# Stepwise mutation of a nanobody against a cold-shock DNA-binding domain protein

The starting design was a 122-residue nanobody (VHH), modelled against a cold-shock DNA-binding domain protein with its CDR2 and CDR3 loops and part of its framework lying on the target.

Target sequence: MSTGTVKFYNSTKGFGFITKDDGGDLFFHISSVQGGEPNDGDKVEYELGEGPKGPCAINVKVTN

Starting nanobody: DVQLVESGGGLVQPGGSLRLSCAASGFTISSYTTGWFRQAPGKEREFIGAISGDFDYAFYAVSVKGRFTISRDNSKNTLYLQMNSLRPEDTAVYYCAANEGKRGLDKDAEYWGQGTLVTVSS

Predicted structure:
């Protein structure tokens, strides 16, 4: 289980990026987000997963 | 009425392959986020991977990276899990799950199948 902050989320395209607490950005798709669409700046817990273009976040949960 | 029915489980040797099926009724799988979980004896249910309905976007837990593939056949309204290079630690009851719309799958998913047992024997 890892933590970070939603850098942005594009509701039209259904994806965004998380700024990882330990540095760097990680792609996520809305289908990996539990509980509904996040907002920019939301704090999240997530796990590393694998998508079509490489590493992504899975099991993303807003923790605010 | 929504129903998910898994099939294709069984006994397989390490290094072997198996394809699981999840037949859906009561909804169109291409409109839902659908995916797979597993539960080994004495462990919590583990997310394996999912495929988005709207975006045809598949993603996986790192534990199955490169070995498992999720696909679907819209003409049969069926979700598949192709499992390759199986290991004894893949032994579990495998469940399919579905949520309407964009919502990600978790342990509280709207719909679940009954599960199908996969045993990878040494």
């Amino acid at each position: 289980m890892s933590t970070g902050t939603v850098k942005f989320y594009n509701s039209t395209k259904g994806f965004g990026f998380i700024t990882k607490d330990d540095g760097g950005d990680l792609f996520f798709h809305i289908s990996s987000v539990q509980g509904g669409e996040p907002n920019d700046g939301d704090k999240v817990e997530y796990e590393l997963g694998e998508g079509p273009k490489g590493p992504c976040a899975i099991n993303v949960k807003v923790t605010n | 009425d929504v129903q998910l029915v898994e099939s294709g489980g069984g006994l397989v040797q390490p290094g072997g392959s198996l394809r699981l099926s999840c037949a859906a009724s009561g909804f169109t799988i291409s409109s839902y986020t659908t995916g797979w979980f597993r539960q080994a004896p004495g462990k919590e249910r583990e997310f394996i991977g999912a495929i988005s309905g709207d975006f045809d976007y598949a993603f996986y837990a790192v534990s199955v990276k490169g070995r498992f593939t999720i696909s679907r056949d819209n003409s049969k309204n069926t979700l598949y899990l192709q499992m390759n290079s199986l290991r004894p630690e893949d032994t579990a009851v495998y469940y399919c799950a579905a949520n309407e719309g964009k919502r990600g799958l978790d342990k509280d998913a709207e719909y679940w199948g009954q599960g199908t047992l996969v045993t990878v024997s040494s």

Residues are numbered sequentially along each chain, not by an antibody scheme. In CDR2, F55, Y57 and F59 covered a patch that included the target's F27 and H29 and part of its short helix, I30 to S32. In CDR3, K102 formed a salt bridge with target E37, and G104 made a backbone hydrogen bond with target V33. The framework rested mainly on the strands carrying target E50 and I58.

All structures and outcomes here are computational estimates, and none was measured. Each step made one mutation in the parent sequence, meaning the best design up to that point.

## 1. K102L

K102L, in CDR3, was predicted to destabilize the complex greatly. The lysine had paired with target E37, packed against I30 and hydrogen-bonded to the backbone of S11. The variant could not be placed reliably, but leucine can make neither polar interaction, which probably explains the loss.

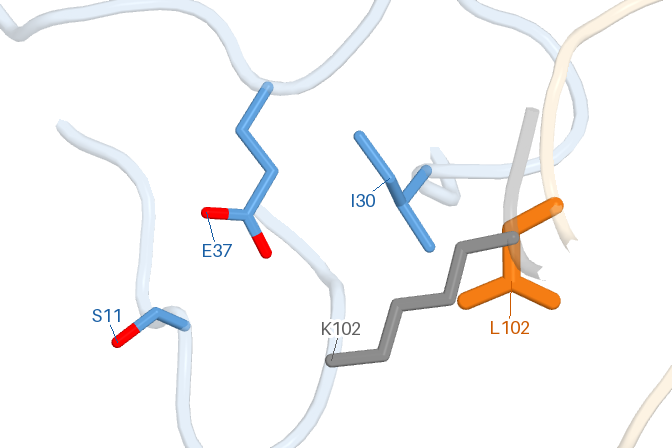
K102L beside target S11, I30 and E37, with the old side chain in gray, the new one in orange and target residues in blue. Each close-up shows one of several predicted models, with close polar atoms joined by dashes; the description keeps to bonds found in a majority of the models.

## 2. S52I

A large destabilization was also predicted for S52I, in CDR2. The serine only grazed target H29 and S31, and isoleucine yielded no dependable binding geometry. A light contact need not mean spare room, and the branched side chain may not have fitted.

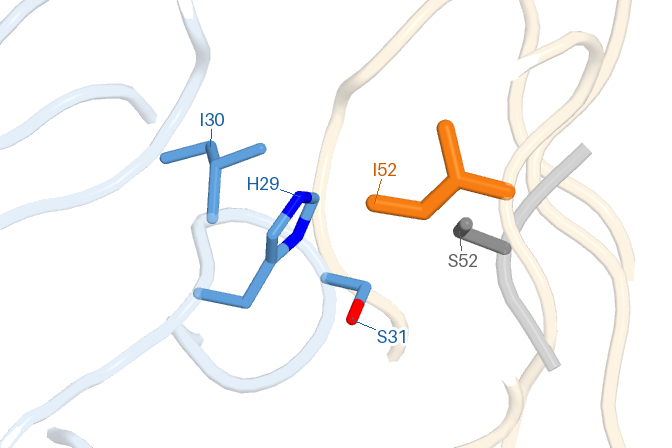
S52I with target H29, I30 and S31.

## 3. K102W

With K102W, the complex was predicted to be far less stable, and its arrangement was uncertain. Tryptophan offers a broad surface for packing, but it lacks the positive charge with which lysine met target E37.

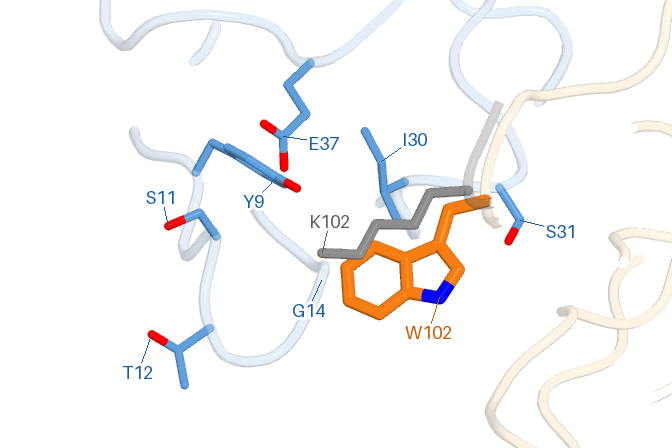
K102W among target residues including S11, I30 and E37.

## 4. R103L

R103L, in CDR3, was predicted to stabilize the complex and entered the parent sequence. Arginine had merely brushed target V33, G35 and G36, whereas leucine packed against I30, G36 and E37. A compact nonpolar side chain plausibly suited this surface better than a long, charged one.

Other contacts shifted too. Binder K102 lost its hydrogen bond to target S11 but gained a backbone-to-backbone bond with S31 and packing against E37, while binder F55 reached target I30. Some of the benefit may have come from this resettling.

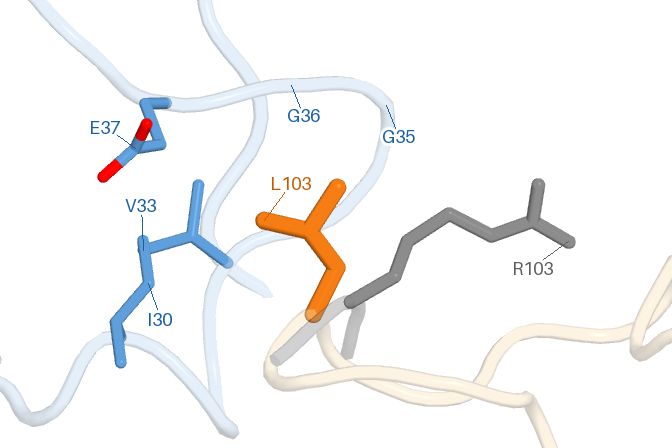
R103L with target I30, V33, G35, G36 and E37.

## 5. S52R

The prediction for S52R was a severely destabilized complex. Serine's light touch on target H29 and S31 gave way to a model with no trustworthy placement. Arginine is polar and flexible, unlike isoleucine, so their shared outcome pointed to size as the likely problem.

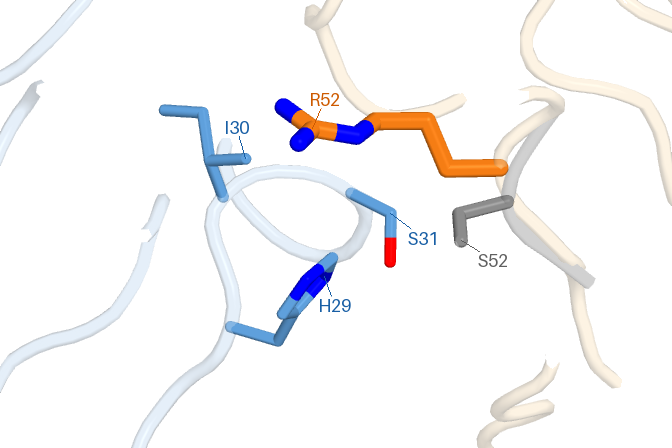
S52R near target H29, I30 and S31.

## 6. G104Y

G104Y, in CDR3, was predicted to destabilize the complex sharply. Glycine had bonded backbone to backbone with target V33, and the tyrosine variant had no well-defined pose. Such a close approach of two main chains may leave little space for a ring.

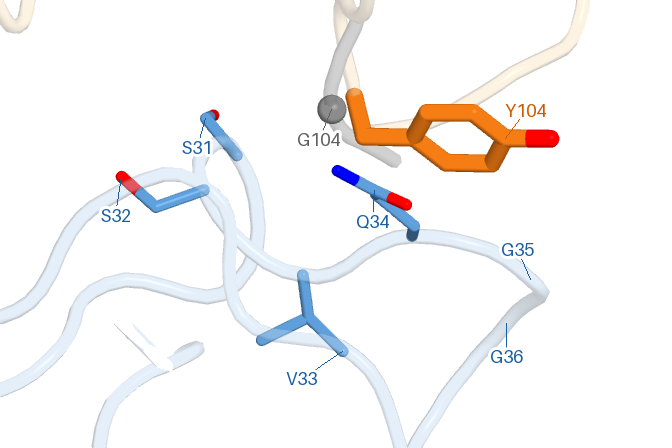
G104Y along target residues S31 to G36.

## 7. S52Y

S52Y left the modelled complex much less stable, with no reliable contacts to examine. A ring might in principle stack against target H29, but the result again suggested that the space beside H29 and S31 suited a small residue.

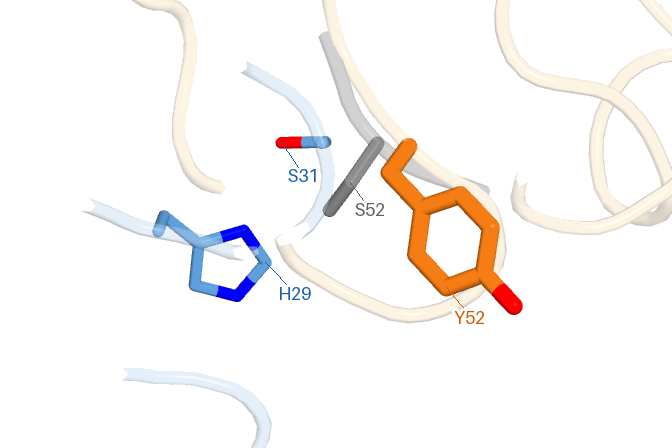
S52Y, laid onto the pose of the parent sequence, with target H29 and S31.

## 8. F59Y

F59Y, in CDR2, was predicted to leave stability about unchanged and was not kept. Tyrosine preserved the packing against target S31, S32 and I58 and added a hydrogen bond to the S31 backbone, while binder F47 lost contact with target N59. The changes may have cancelled, or the new bond may only have repaid the cost of taking a hydroxyl out of water.

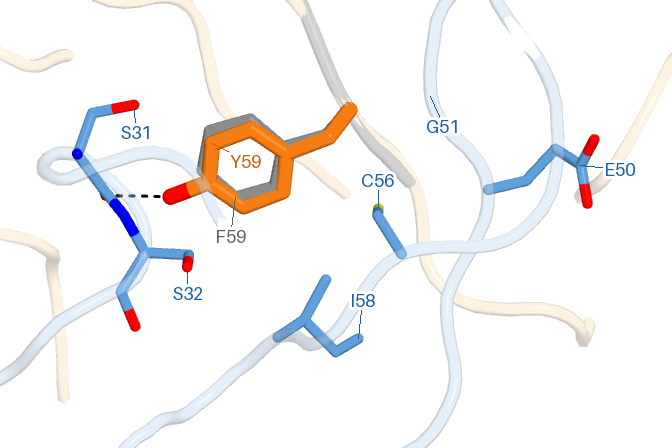
F59Y with nearby target residues, including S31, S32 and I58.

## 9. G104R

Strong destabilization was predicted for G104R. The variant's placement was too uncertain to show whether the backbone bond to target V33 survived. Even a flexible side chain seemed hard to accommodate where glycine had none.

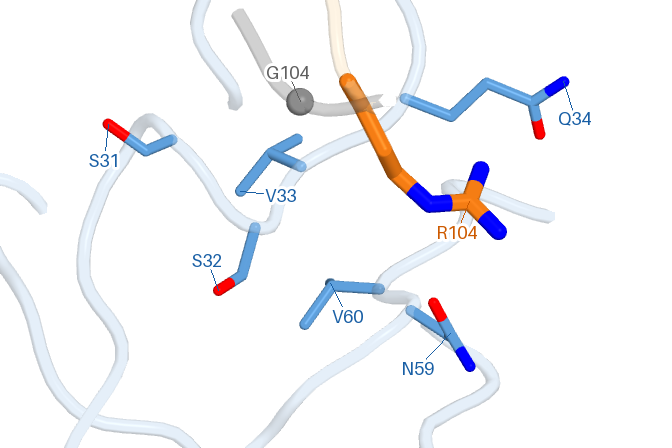
G104R with target S31 to Q34, N59 and V60.

## 10. G104K

G104K was likewise predicted to destabilize the complex heavily, and it gave no credible bound arrangement. Lysine has a slimmer tip than arginine but the same bulk near the backbone, where glycine had approached target V33.

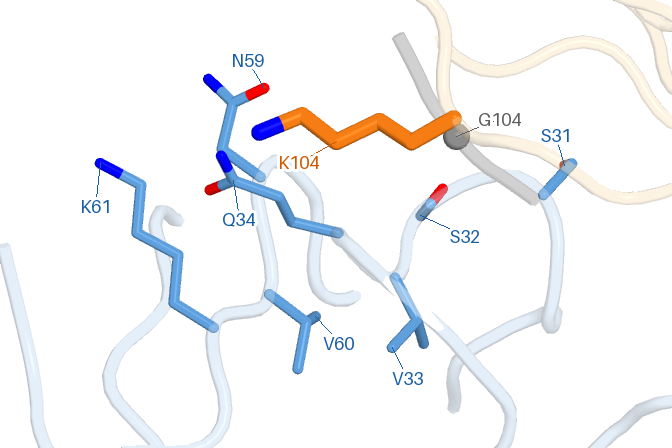
G104K with target S31 to Q34 and N59 to K61.

## 11. F55D

F55D, in CDR2, was predicted to stabilize the complex greatly and joined R103L in the parent sequence. Phenylalanine had lain against target K13, G14, H29 and I30. Aspartate gave up that packing for a hydrogen bond to H29.

A patch bearing lysine and histidine is fairly polar, and a carboxylate probably complemented it better than a hydrophobic ring did. The positive charge of target K13 may have helped, although no salt bridge appeared. Matching the chemistry seemed to matter more here than covering surface.

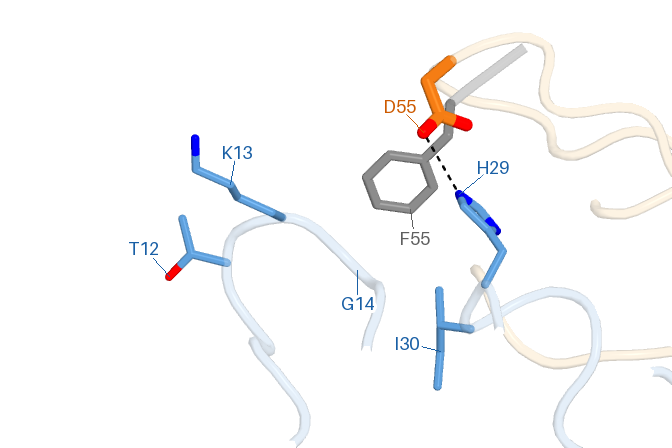
F55D with target T12, K13, G14, H29 and I30.

## 12. D106T

The complex was predicted to be destabilized by D106T, in CDR3. Both side chains packed against target Q34, but the neighbouring binder residue L105 lost its backbone hydrogen bond to that glutamine. Threonine, which branches close to the main chain, may have nudged the loop out of position.

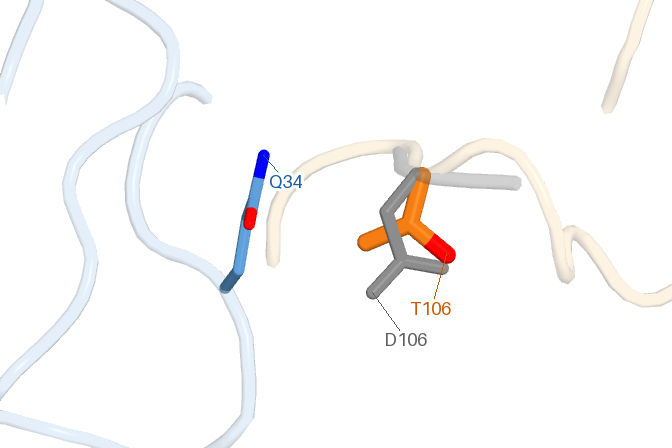
D106T beside target Q34.

## 13. D55E

D55E made no appreciable difference to predicted stability, so aspartate stayed. Glutamate kept the hydrogen bond to target H29, suggesting that the acidic group mattered more than the exact length of the side chain.

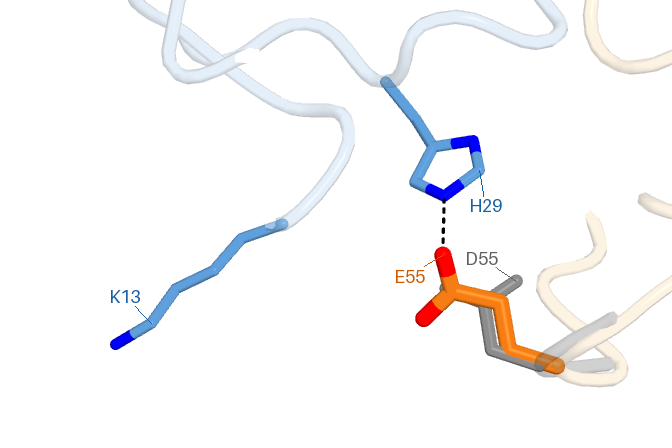
D55E with target K13 and H29.

## 14. L105Y

L105Y, in CDR3, was predicted to destabilize the complex. The leucine's backbone had hydrogen-bonded to target Q34, whereas tyrosine only skimmed Q34 and N59. Binder L103 also lost its packing against target E37. A new backbone bond between binder G104 and target S31 apparently did not make up for these losses.

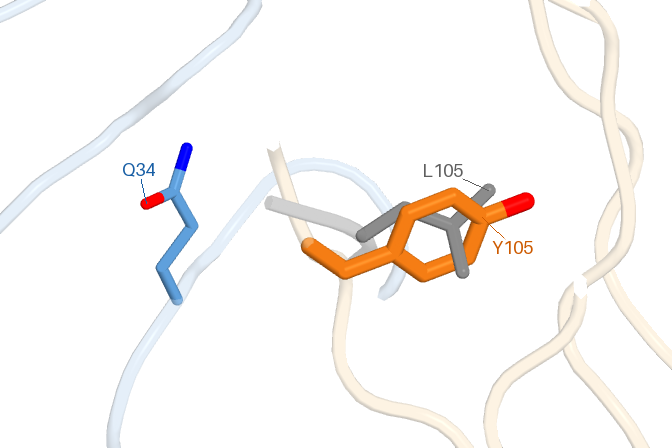
L105Y beside target Q34.

## 15. K102Y

For K102Y, the prediction was a far less stable complex. In the parent sequence, lysine packed against target I30 and E37, bonded through its backbone to S31 and held the salt bridge to E37. Tyrosine gave no convincing pose and, like leucine and tryptophan, removed the charge.

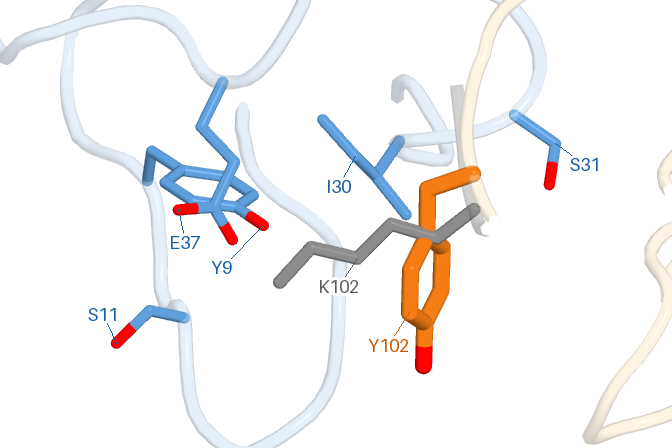
K102Y with target Y9, S11, I30, S31 and E37.

## 16. G104T

G104T was predicted to destabilize the complex severely. Threonine packed along target S31 to Q34, but the backbone bond to V33 was gone. Binder K102 also lost its packing against target E37, and binder L103 drew away from target I30 and G36. Together with the other mutations of this glycine, this suggested that an added side chain disturbs the seating of CDR3, through crowding or by restricting the backbone's shape.

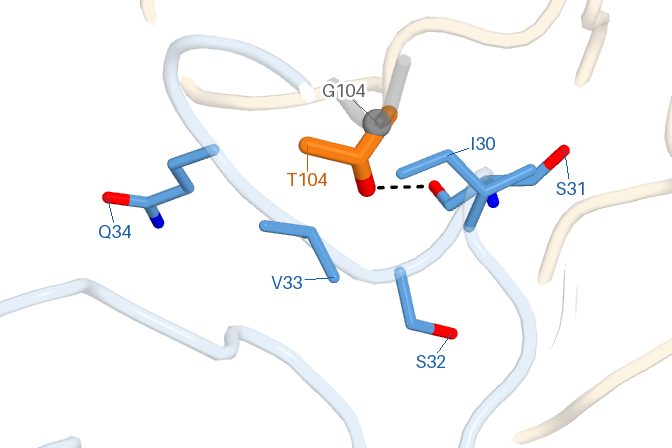
G104T along target residues I30 to Q34.

## 17. F59S

Stabilization of the complex was predicted for F59S, which was carried into the parent sequence. The ring's packing against target S31, S32 and I58 was replaced by a hydrogen bond to S32. Tyrosine had also supplied a hydroxyl, without benefit, so the advantage probably lay in being small as well as polar beside these serines of the target's helix.

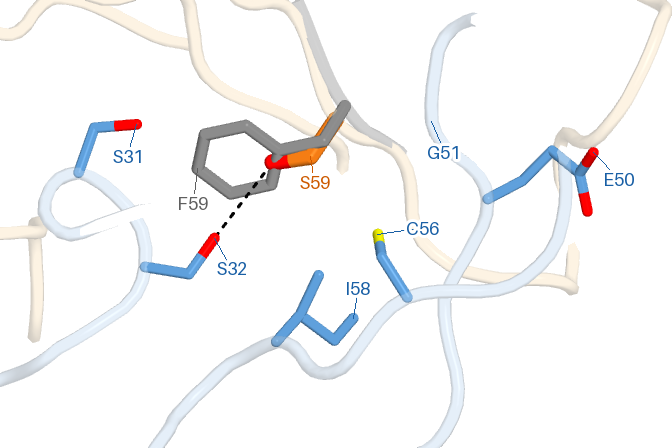
F59S with nearby target residues, including S31, S32 and I58.

## 18. Y57F

Y57F, in CDR2, was predicted to be roughly neutral, and tyrosine was retained. Either ring packed against target F27, H29 and P52. The hydroxyl therefore seemed to add little on this patch, whose aromatic and proline rings are natural partners for a flat side chain.

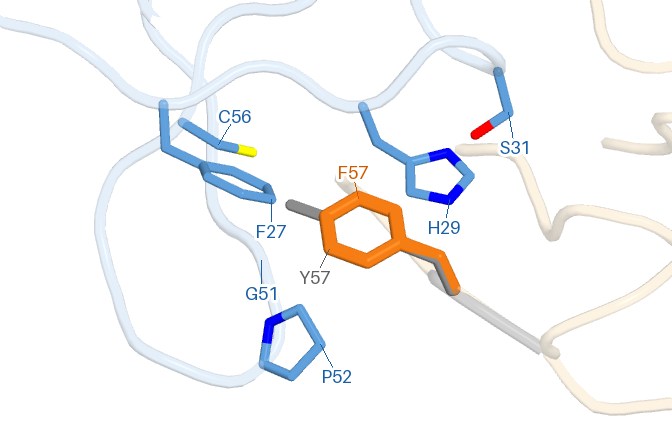
Y57F among target residues including F27, H29 and P52.

## 19. K102Y

K102Y, now made in the parent sequence carrying S59, was again predicted to destabilize the complex greatly. This time the contacts could be read. Tyrosine still packed against target I30 and E37, but the salt bridge and the backbone bond to S31 were lost, as was the packing of binder L103 against target E37. Packing alone appeared unable to replace the lysine's polar interactions.

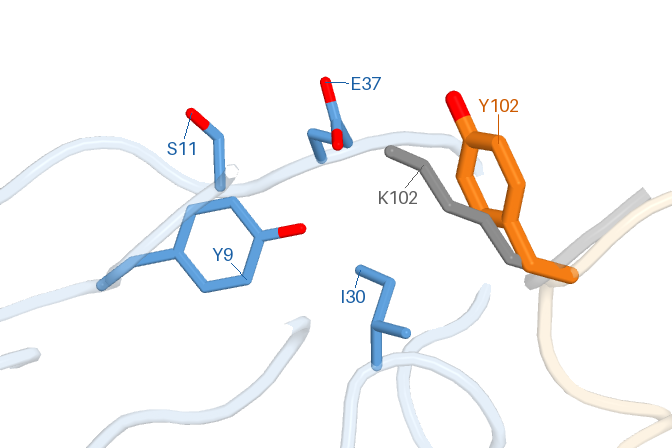
K102Y with target Y9, S11, I30 and E37.

## The best design and what the target favors

The highest-ranked variant combined F55D, F59S and R103L. It was predicted to form a far more stable complex than the starting design, and its interface was modelled with confidence.

Final nanobody: DVQLVESGGGLVQPGGSLRLSCAASGFTISSYTTGWFRQAPGKEREFIGAISGDDDYASYAVSVKGRFTISRDNSKNTLYLQMNSLRPEDTAVYYCAANEGKLGLDKDAEYWGQGTLVTVSS

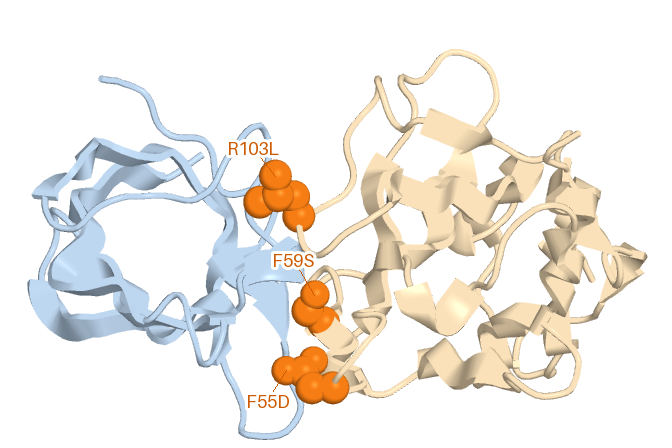
The whole final complex, with the target in pale blue, the binder in pale orange and the side chains changed by F55D, F59S and R103L as orange spheres.

In CDR3, the predictions favored a loop lying close along the target from I30 to E37. That meant lysine at binder position 102 to pair with target E37, leucine at 103 to pack against target I30 and G36, and glycine at 104 for the backbone bond to target V33. Binder L105 and D106, both facing target Q34, ranked above their replacements.

In CDR2, they favored an acidic residue at 55 to hydrogen-bond with target H29, and a small polar one at 59 to bond with target S32. Tyrosine and phenylalanine served about equally at 57. The framework completed the interface, with F47 on target I58 and N59, V62 on target L48 and G49, and Y60 and K65 bonding to target E50, although these positions were never varied.

The predictions argued most strongly against enlarging binder S52, giving G104 a side chain, or trading the charge of K102 for hydrophobic bulk. They favored nonpolar packing at binder position 103, and short polar side chains over phenylalanine at 55 and 59.